Editing a minibinder against a Streptomyces Bro-N domain-containing protein

The target was a Bro-N domain-containing protein from Streptomyces.

Target sequence: MSSRPAPASQGRWPGRHRRATITVFYRSAPLRVRVDNGQVLWFVRDLGPAIGFRRPLTPGRAVPQILLTTTELWSAMTTAGFRPPCEFVAWAQDLPGRLA

Starting minibinder: SEEELEREKAETLELMRRIAEEINREFPEIDLRVAVVRSGGELYALFFVRVKGTTYRELIIVPAPPTPEDIEEIKEKVREIVETGLREVEAEQ

In silico complex, binder last:
Amino acid sequence: MSSRPAPASQGRWPGRHRRATITVFYRSAPLRVRVDNGQVLWFVRDLGPAIGFRRPLTPGRAVPQILLTTTELWSAMTTAGFRPPCEFVAWAQDLPGRLA
Amino acid sequence: SEEELEREKAETLELMRRIAEEINREFPEIDLRVAVVRSGGELYALFFVRVKGTTYRELIIVPAPPTPEDIEEIKEKVREIVETGLREVEAEQ
């Protein structure tokens, strides 16, 4: 049985893997994140269900993946007049420690 | 500079709020709110759309500022959101 989440050699060079996309789960919702210099970058398209919204709709033309830091995410929701869900805020704030 | 980037974002948000106000007036069934974010050096608008009287909520992501064609497409998506949100609430009951 292998329970290792990551190879030990990758842990010796965290800078080379700081942009790797990993999937975490909030409850049962899969969320892609990247870790960059200790900051979590959220793929906004995955966040709908976690914050009470459906999967994002986009215009017909291509819209690239939008990545936000946790602080940028809270700022966007507050600016739009939505309070971030408290349980998600607490879980998300603890996430960098779990990924270290 | 950081100051120039924040000023551009704030100016874009002001524009997007005027657009959001127009859409809210045209579609009284919804509560549409907006934020502007920067990703990859470009600005995007996040429209948080709620169908009033329901728990149906959708997110629309669009480059900011949007073209007139983008605005018309947003309005078409809002029409779909209203129809689908009301239909899905009925189906769940």
């Amino acid at each position: 049985m292998s329970s290792r989440p990551a190879p030990a050699s990758q842990g010796r060079w965290p800078g080379r893997h700081r942009r790797a996309t990993i999937t975490v789960f909030y409850r049962s919702a899969p969320l892609r994140v990247r870790v960059d210099n200790g900051q979590v970058l959220w793929f906004v398209r995955d966040l709908g269900p976690a914050i009470g919204f459906r999967r994002p709709l986009t215009p017909g033309r291509a819209v690239p993946q939008i990545l936000l830091t946790t602080t940028e995410l809270w700022s966007a929701m507050t600016t739009a007049g939505f309070r971030p869900p408290c349980e998600f805020v607490a879980w998300a704030q603890d996430l960098p420690g779990r990924l270290a | 500079s950081e100051e120039e980037l924040e000023r551009e974002k704030a100016e874009t948000l002001e524009l997007m709020r005027r657009i959001a106000e127009e859409i809210n007036r045209e579609f009284p069934e919804i509560d549409l709110r907006v934020a502007v974010v920067r990703s990859g050096g470009e600005l995007y608008a996040l429209f948080f759309v709620r169908v009033k009287g329901t728990t149906y909520r959708e997110l629309i992501i669009v480059p900011a500022p949007p073209t007139p064609e983008d605005i018309e497409e947003i309005k078409e998506k809002v029409r779909e959101i209203v129809e689908t949100g009301l239909r899905e609430v009925e189906a769940e009951q």

Every structure and outcome here is a computed prediction, not a laboratory measurement.

The first mutant combined A35Q, I81L and E88R. In the binder, A35 lay against the target's A76 and T79, I81 touched its L57, and E88 formed a salt bridge with its R54. Following these edits, predicted binding was far weaker than for the running best, the starting design. No reliable pose emerged. Glutamine may have crowded a tight spot, and arginine may have repelled R54.

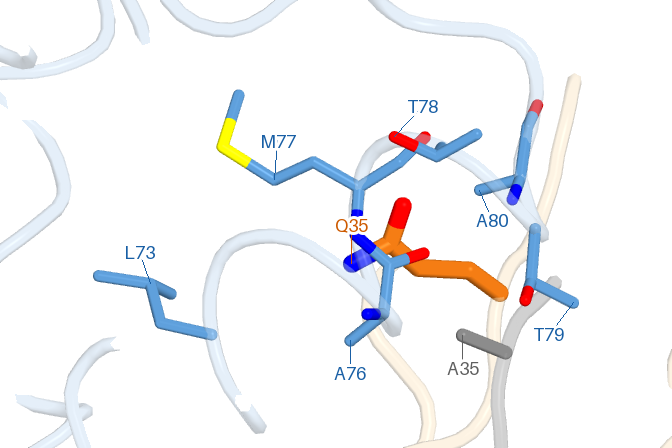
A35Q overlaid on the earlier pose near target A76, T79 and A80, with the old side chain gray, the new one orange and target residues blue. These views use one predicted model apiece and draw its polar contacts as dashes; the text follows the consensus of the predictions, so the two can differ.

Next came S39F, Y56G and E58W. S39 touched the target's I66 and hydrogen-bonded to its L67 backbone, while Y56 and E58 both met its R54, with E58 also reaching L57. Predicted affinity stayed about level, so the running best remained. F39 spread along target P64 to L67 without the hydrogen bond, G56 lost contact, and W58 kept only R54. Gains and losses may have cancelled.

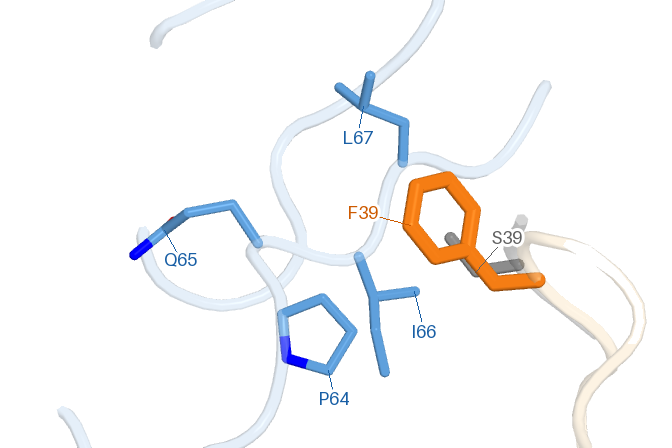
S39F beside target P64, Q65, I66 and L67.

Another mutant carried Y44F, I61P and D70E. Y44 rested on the target's V63, P64 and I66, I61 touched its P56 and I66 and paired backbones with its L57, and D70 formed a salt bridge with its R61. Against the running best, the prediction was worse. The pose shifted, F44 lost V63, and neither P61 nor E70 held a contact. Proline lacks a backbone NH, so it probably disrupted the strand pairing.

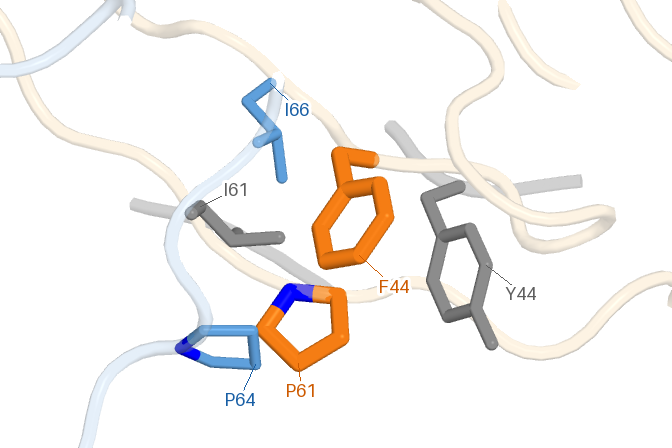
I61P and Y44F with target P64 and I66, the old binder overlaid on the new pose.

R33Q changed a first-strand arginine that lay on the target's A80 and F82 and hydrogen-bonded to its G81 backbone. The complex was predicted to hold less tightly than the running best. Q33 kept only A80, suggesting that arginine's reach to the G81 backbone mattered.

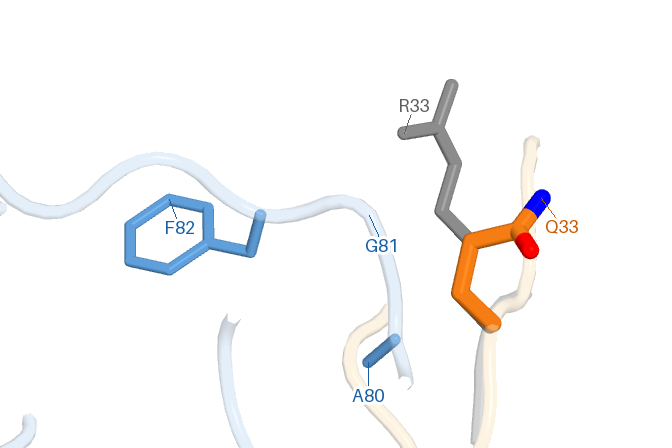
R33Q near target A80, G81 and F82.

R38M, S39N and F48W came together. R38 grazed the target's L68, S39 met its I66 and L67, and F48, on the second strand, sat against its F53, A80 and F82. With these edits, predicted binding fell far below the running best. M38 made no lasting contact, but N39 added a hydrogen bond to the target's Q65 backbone and W48 added its M77. The contacts did not explain the drop.

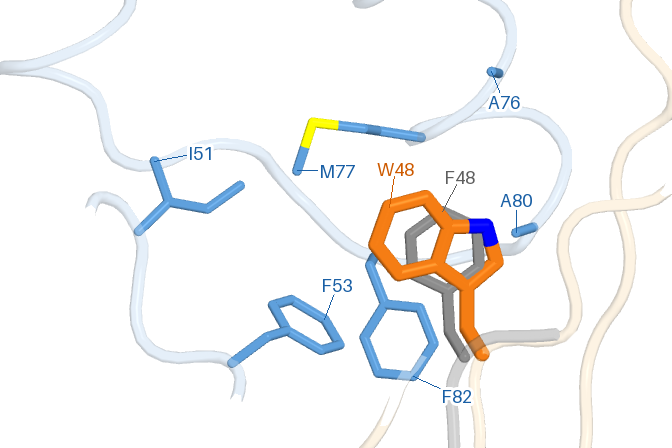
F48W among target F53, M77, A80 and F82.

The next mutant had R17F, R33V and L59V. R17 and R33 hydrogen-bonded to the target's backbone at T79 and G81, respectively, while L59 touched its P56 and paired backbones with its L57. Predicted affinity was greatly diminished, and no dependable pose was found. Neither replacement for arginine could donate a side-chain hydrogen bond, and valine has less reach than leucine, so several losses may have compounded.

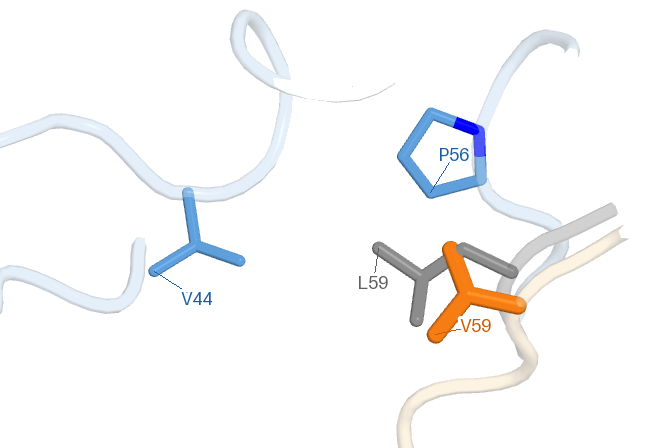
L59V near target V44 and P56.

E58L altered a third-strand residue touching the target's R54 and L57. Compared with the running best, the prediction was about equivalent, and the edit was not kept. L58 retained only L57, which the binder's I60 stopped touching. In this design, those losses apparently cost little.

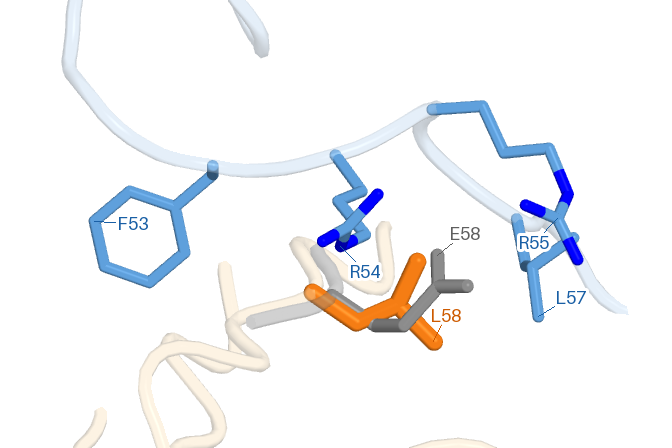
E58L with target F53, R54, R55 and L57.

Y56L, L59K and K77H followed. Y56 leaned on the target's R54, L59 met its P56 and L57, and K77 touched its T58. This mutant was predicted to bind far less tightly than the running best, and had no convincing pose. One plausible cause was lysine's charge facing the nonpolar surface around target V44, L47 and P56.

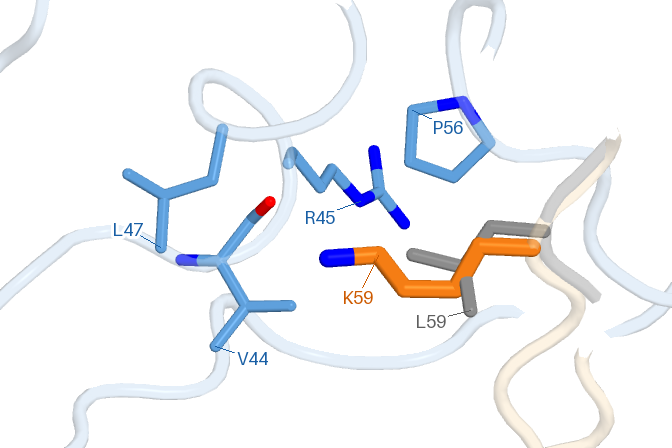
L59K overlaid on the earlier pose near target V44, R45, L47 and P56.

F48H replaced the ring lying against the target's F53, A80 and F82. After this single edit, predicted binding was far worse, with no trustworthy pose. Histidine is smaller and more polar than phenylalanine, and probably suited this greasy patch poorly.

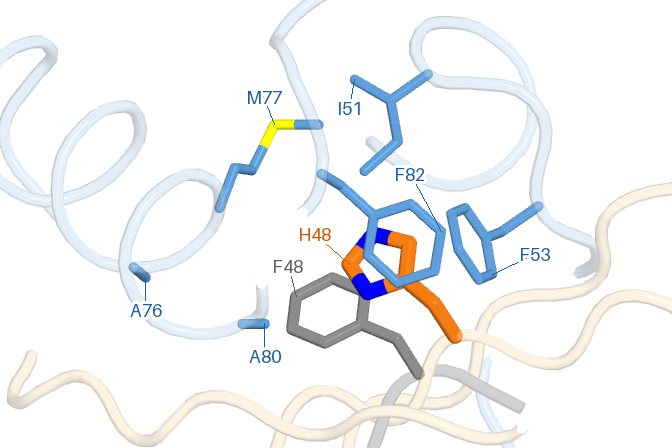
F48H overlaid on the earlier pose among target F53, A80 and F82.

R17K changed the first-helix residue that hydrogen-bonded to the target's T79 backbone. Predicted affinity was roughly retained, and the running best stood. K17 made no persistent contact, so that hydrogen bond seemed dispensable on its own.

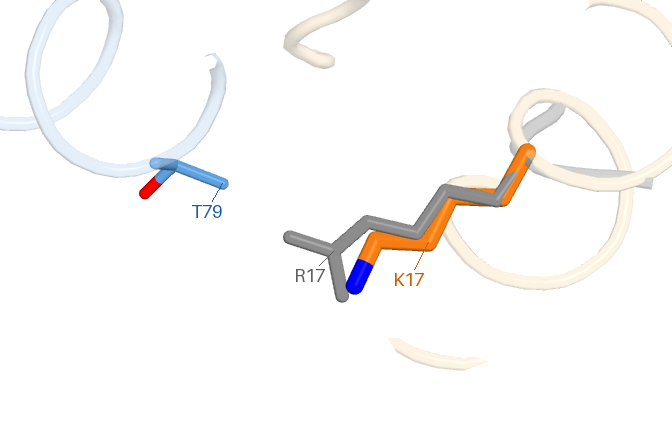
R17K near target T79.

D70E, now alone, lengthened the second-helix residue that formed a salt bridge with the target's R61. The prediction came out better, making this the running best. E70 kept the bridge, hydrogen-bonded to the R61 backbone and rested against target G60 and R61. The binder's I60 and P65 also gained contacts with this loop, though its F48 lost target F82. The extra methylene probably let the acid engage the loop more fully, a benefit unseen in the earlier mutant containing I61P.

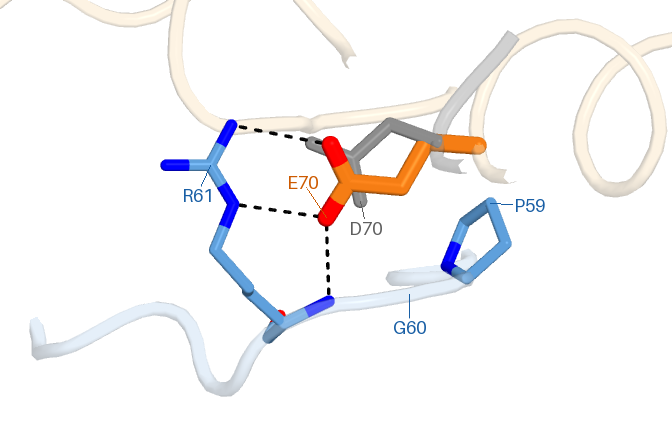
D70E with target P59, G60 and R61.

On that background came L59W, I61F and E73A. L59 touched the target's F53 and P56, I61 touched its P56, and both paired backbones with its L57. E73 hydrogen-bonded to its G60 backbone. The complex was predicted to hold more tightly, and all three edits joined the running best. With the pairing intact, W59 added target V44, L47 and I51, F61 added V44, R45, V63 and I66, and A73 rested on P59. The rings likely filled hydrophobic space left open before, though no edit was tested alone.

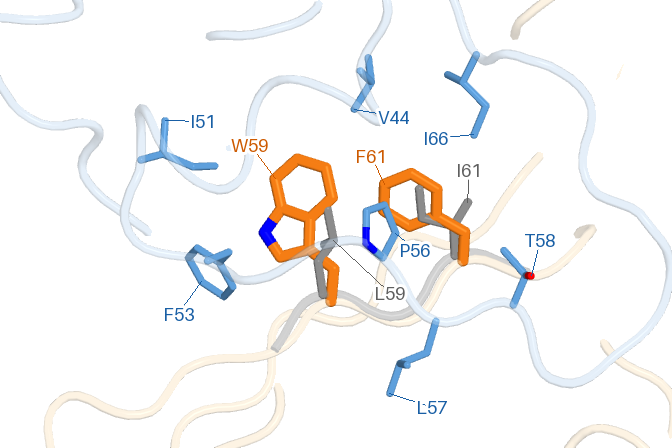
I61F and L59W among target V44, I51, F53, P56 and I66.

P63V changed a third-strand proline touching the target's R61 and V63. Following the edit, predicted binding was about as good as for the running best, which stayed. The valine kept only R61, and the binder's F61 lost target V63 while its F48 gained M77. Proline did not appear essential here.

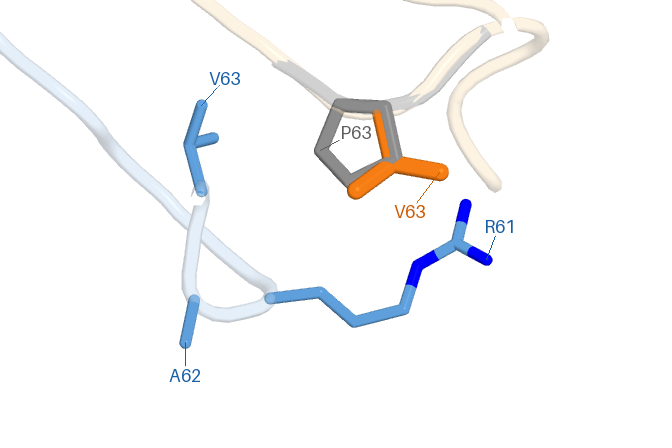
P63V beside target R61, A62 and V63.

W59L, F61E and P63R came next. W59 and F61 covered the hydrophobic surface around the target's V44 and P56, and P63 touched its R61 and V63. Predicted affinity dropped sharply. L59 kept only its backbone pairing, E61 formed a salt bridge with target R45, and R63 hydrogen-bonded to the target's A62 backbone but sat near its like-charged R61. The new polar contacts apparently could not offset that repulsion and the loss of both rings.

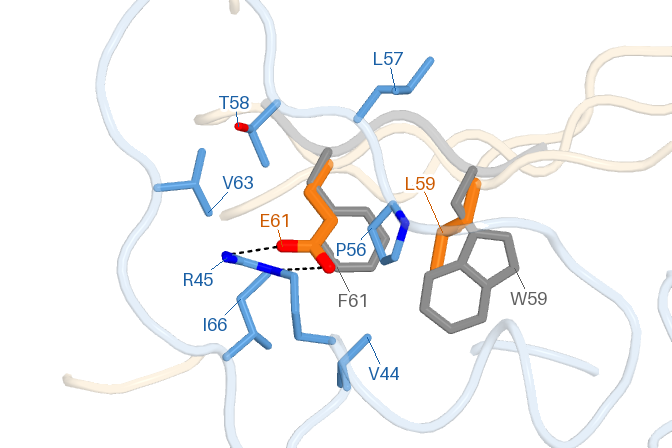
F61E and W59L with target V44, R45, P56 and I66.

R57F replaced a third-strand arginine lying against the target's F53. Relative to the running best, the prediction was far worse. F57 touched target R54 and A80 instead and made a backbone hydrogen bond to R54. The binder's L13 and R17 lost target T79, and its R33 moved from A80 to T79. The ring may have unsettled the fit against that target helix.

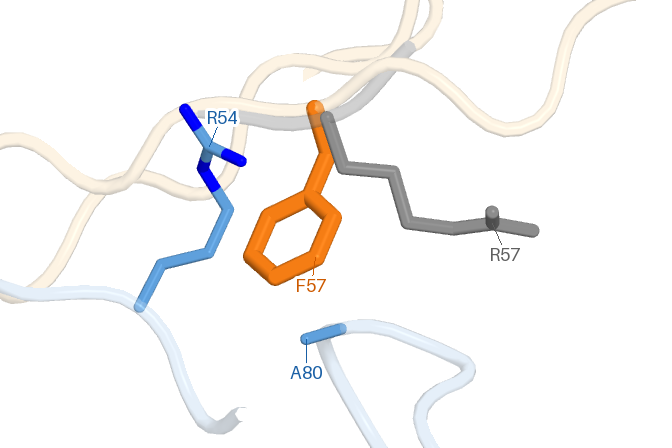
R57F with target R54 and A80, the old binder overlaid on the new pose.

Another mutant combined V34R, Y44E and L46N. V34 brushed the target's T79 and A80, Y44 lay on its V63, P64 and I66, and L46 grazed its I66. This variant was predicted to bind far less tightly, with no credible pose. Polar replacements probably removed hydrophobic cover around I66 and may have destabilized the binder's sheet.

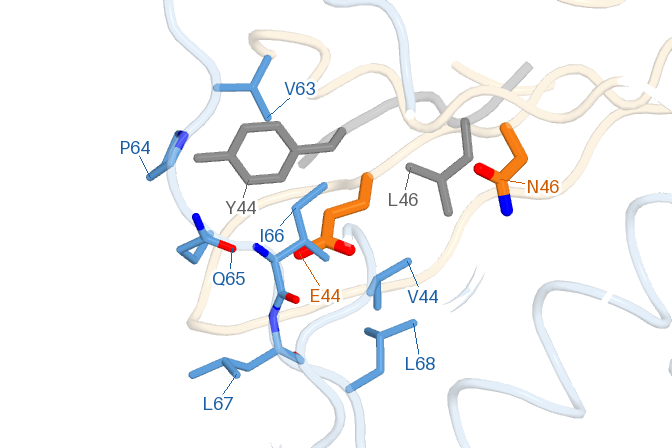
Y44E and L46N overlaid on the earlier pose near target V63, P64 and I66.

E58L was then tried on the current running best, where E58 touched only the target's R54. With this edit, predicted binding was far weaker, and no reliable pose emerged. The same edit had been neutral earlier, so its effect seemed to depend on the surrounding design. The contacts did not reveal why.

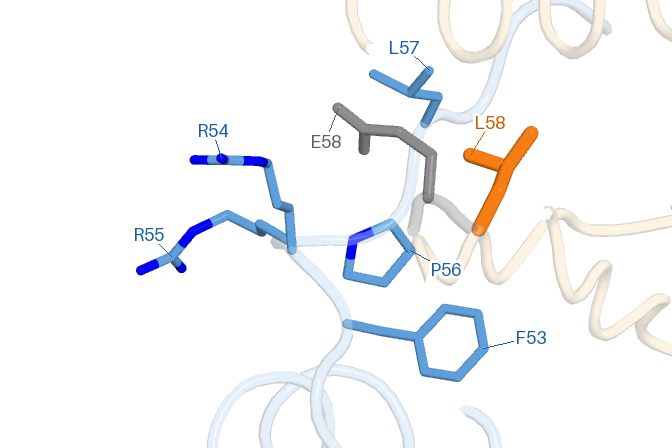
E58L overlaid on the earlier pose near target F53, R54 and L57.

R33I, V37F and E58M came together. R33 touched the target's A80 and hydrogen-bonded to its G81 backbone, V37 met its L68, and E58 met its R54. Predicted affinity was much lower than for the running best. I33 lost the hydrogen bond, F37 added target A76, and M58 added L57, while the binder's A35 lost A76 and its F61 lost V44. The missing bond and crowding by F37 may both have contributed.

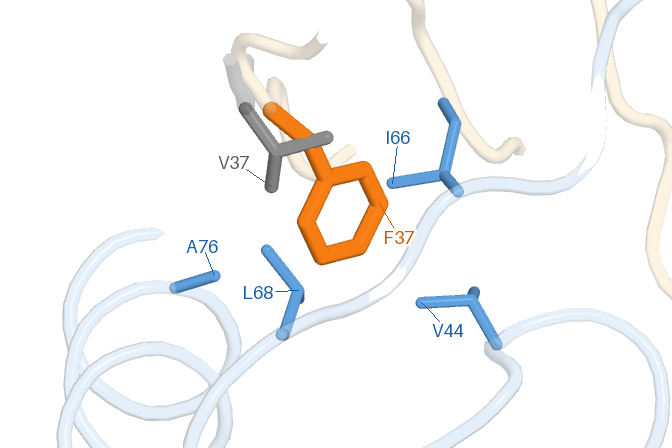
V37F among target V44, I66, L68 and A76.

The best design overall carried L59W, I61F, D70E and E73A. Its interface was modelled with confidence, and it was predicted to bind far better than the start.

Final sequence: SEEELEREKAETLELMRRIAEEINREFPEIDLRVAVVRSGGELYALFFVRVKGTTYREWIFVPAPPTPEEIEAIKEKVREIVETGLREVEAEQ

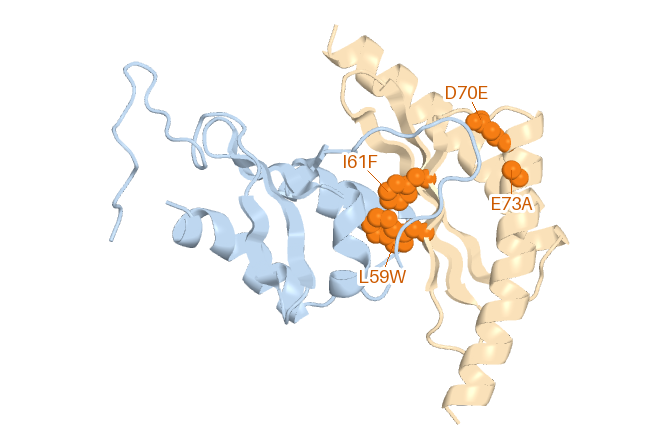
The final complex, with the target pale blue, the binder pale orange and side chains changed from the start as orange spheres.

The predictions favor a binder whose third strand pairs with the target's L57 backbone, with aromatic side chains at binder positions 59 and 61 covering the hydrophobic surface around target V44 and P56. They also favor phenylalanine at 48 against target F53 and A80, glutamate at 70 for target R61, and arginine at 33 to reach the target's G81 backbone. Binder R57 and E58 are best kept, as is, on less direct evidence, a ring at 44 over target P64 and I66.

They disfavor histidine at binder position 48 and phenylalanine at 57. Combined edits also suggest avoiding proline at 61, charges at 44, 59 or 61, extra bulk at 35 or 37, and positive charges beside the target's R54 and R61.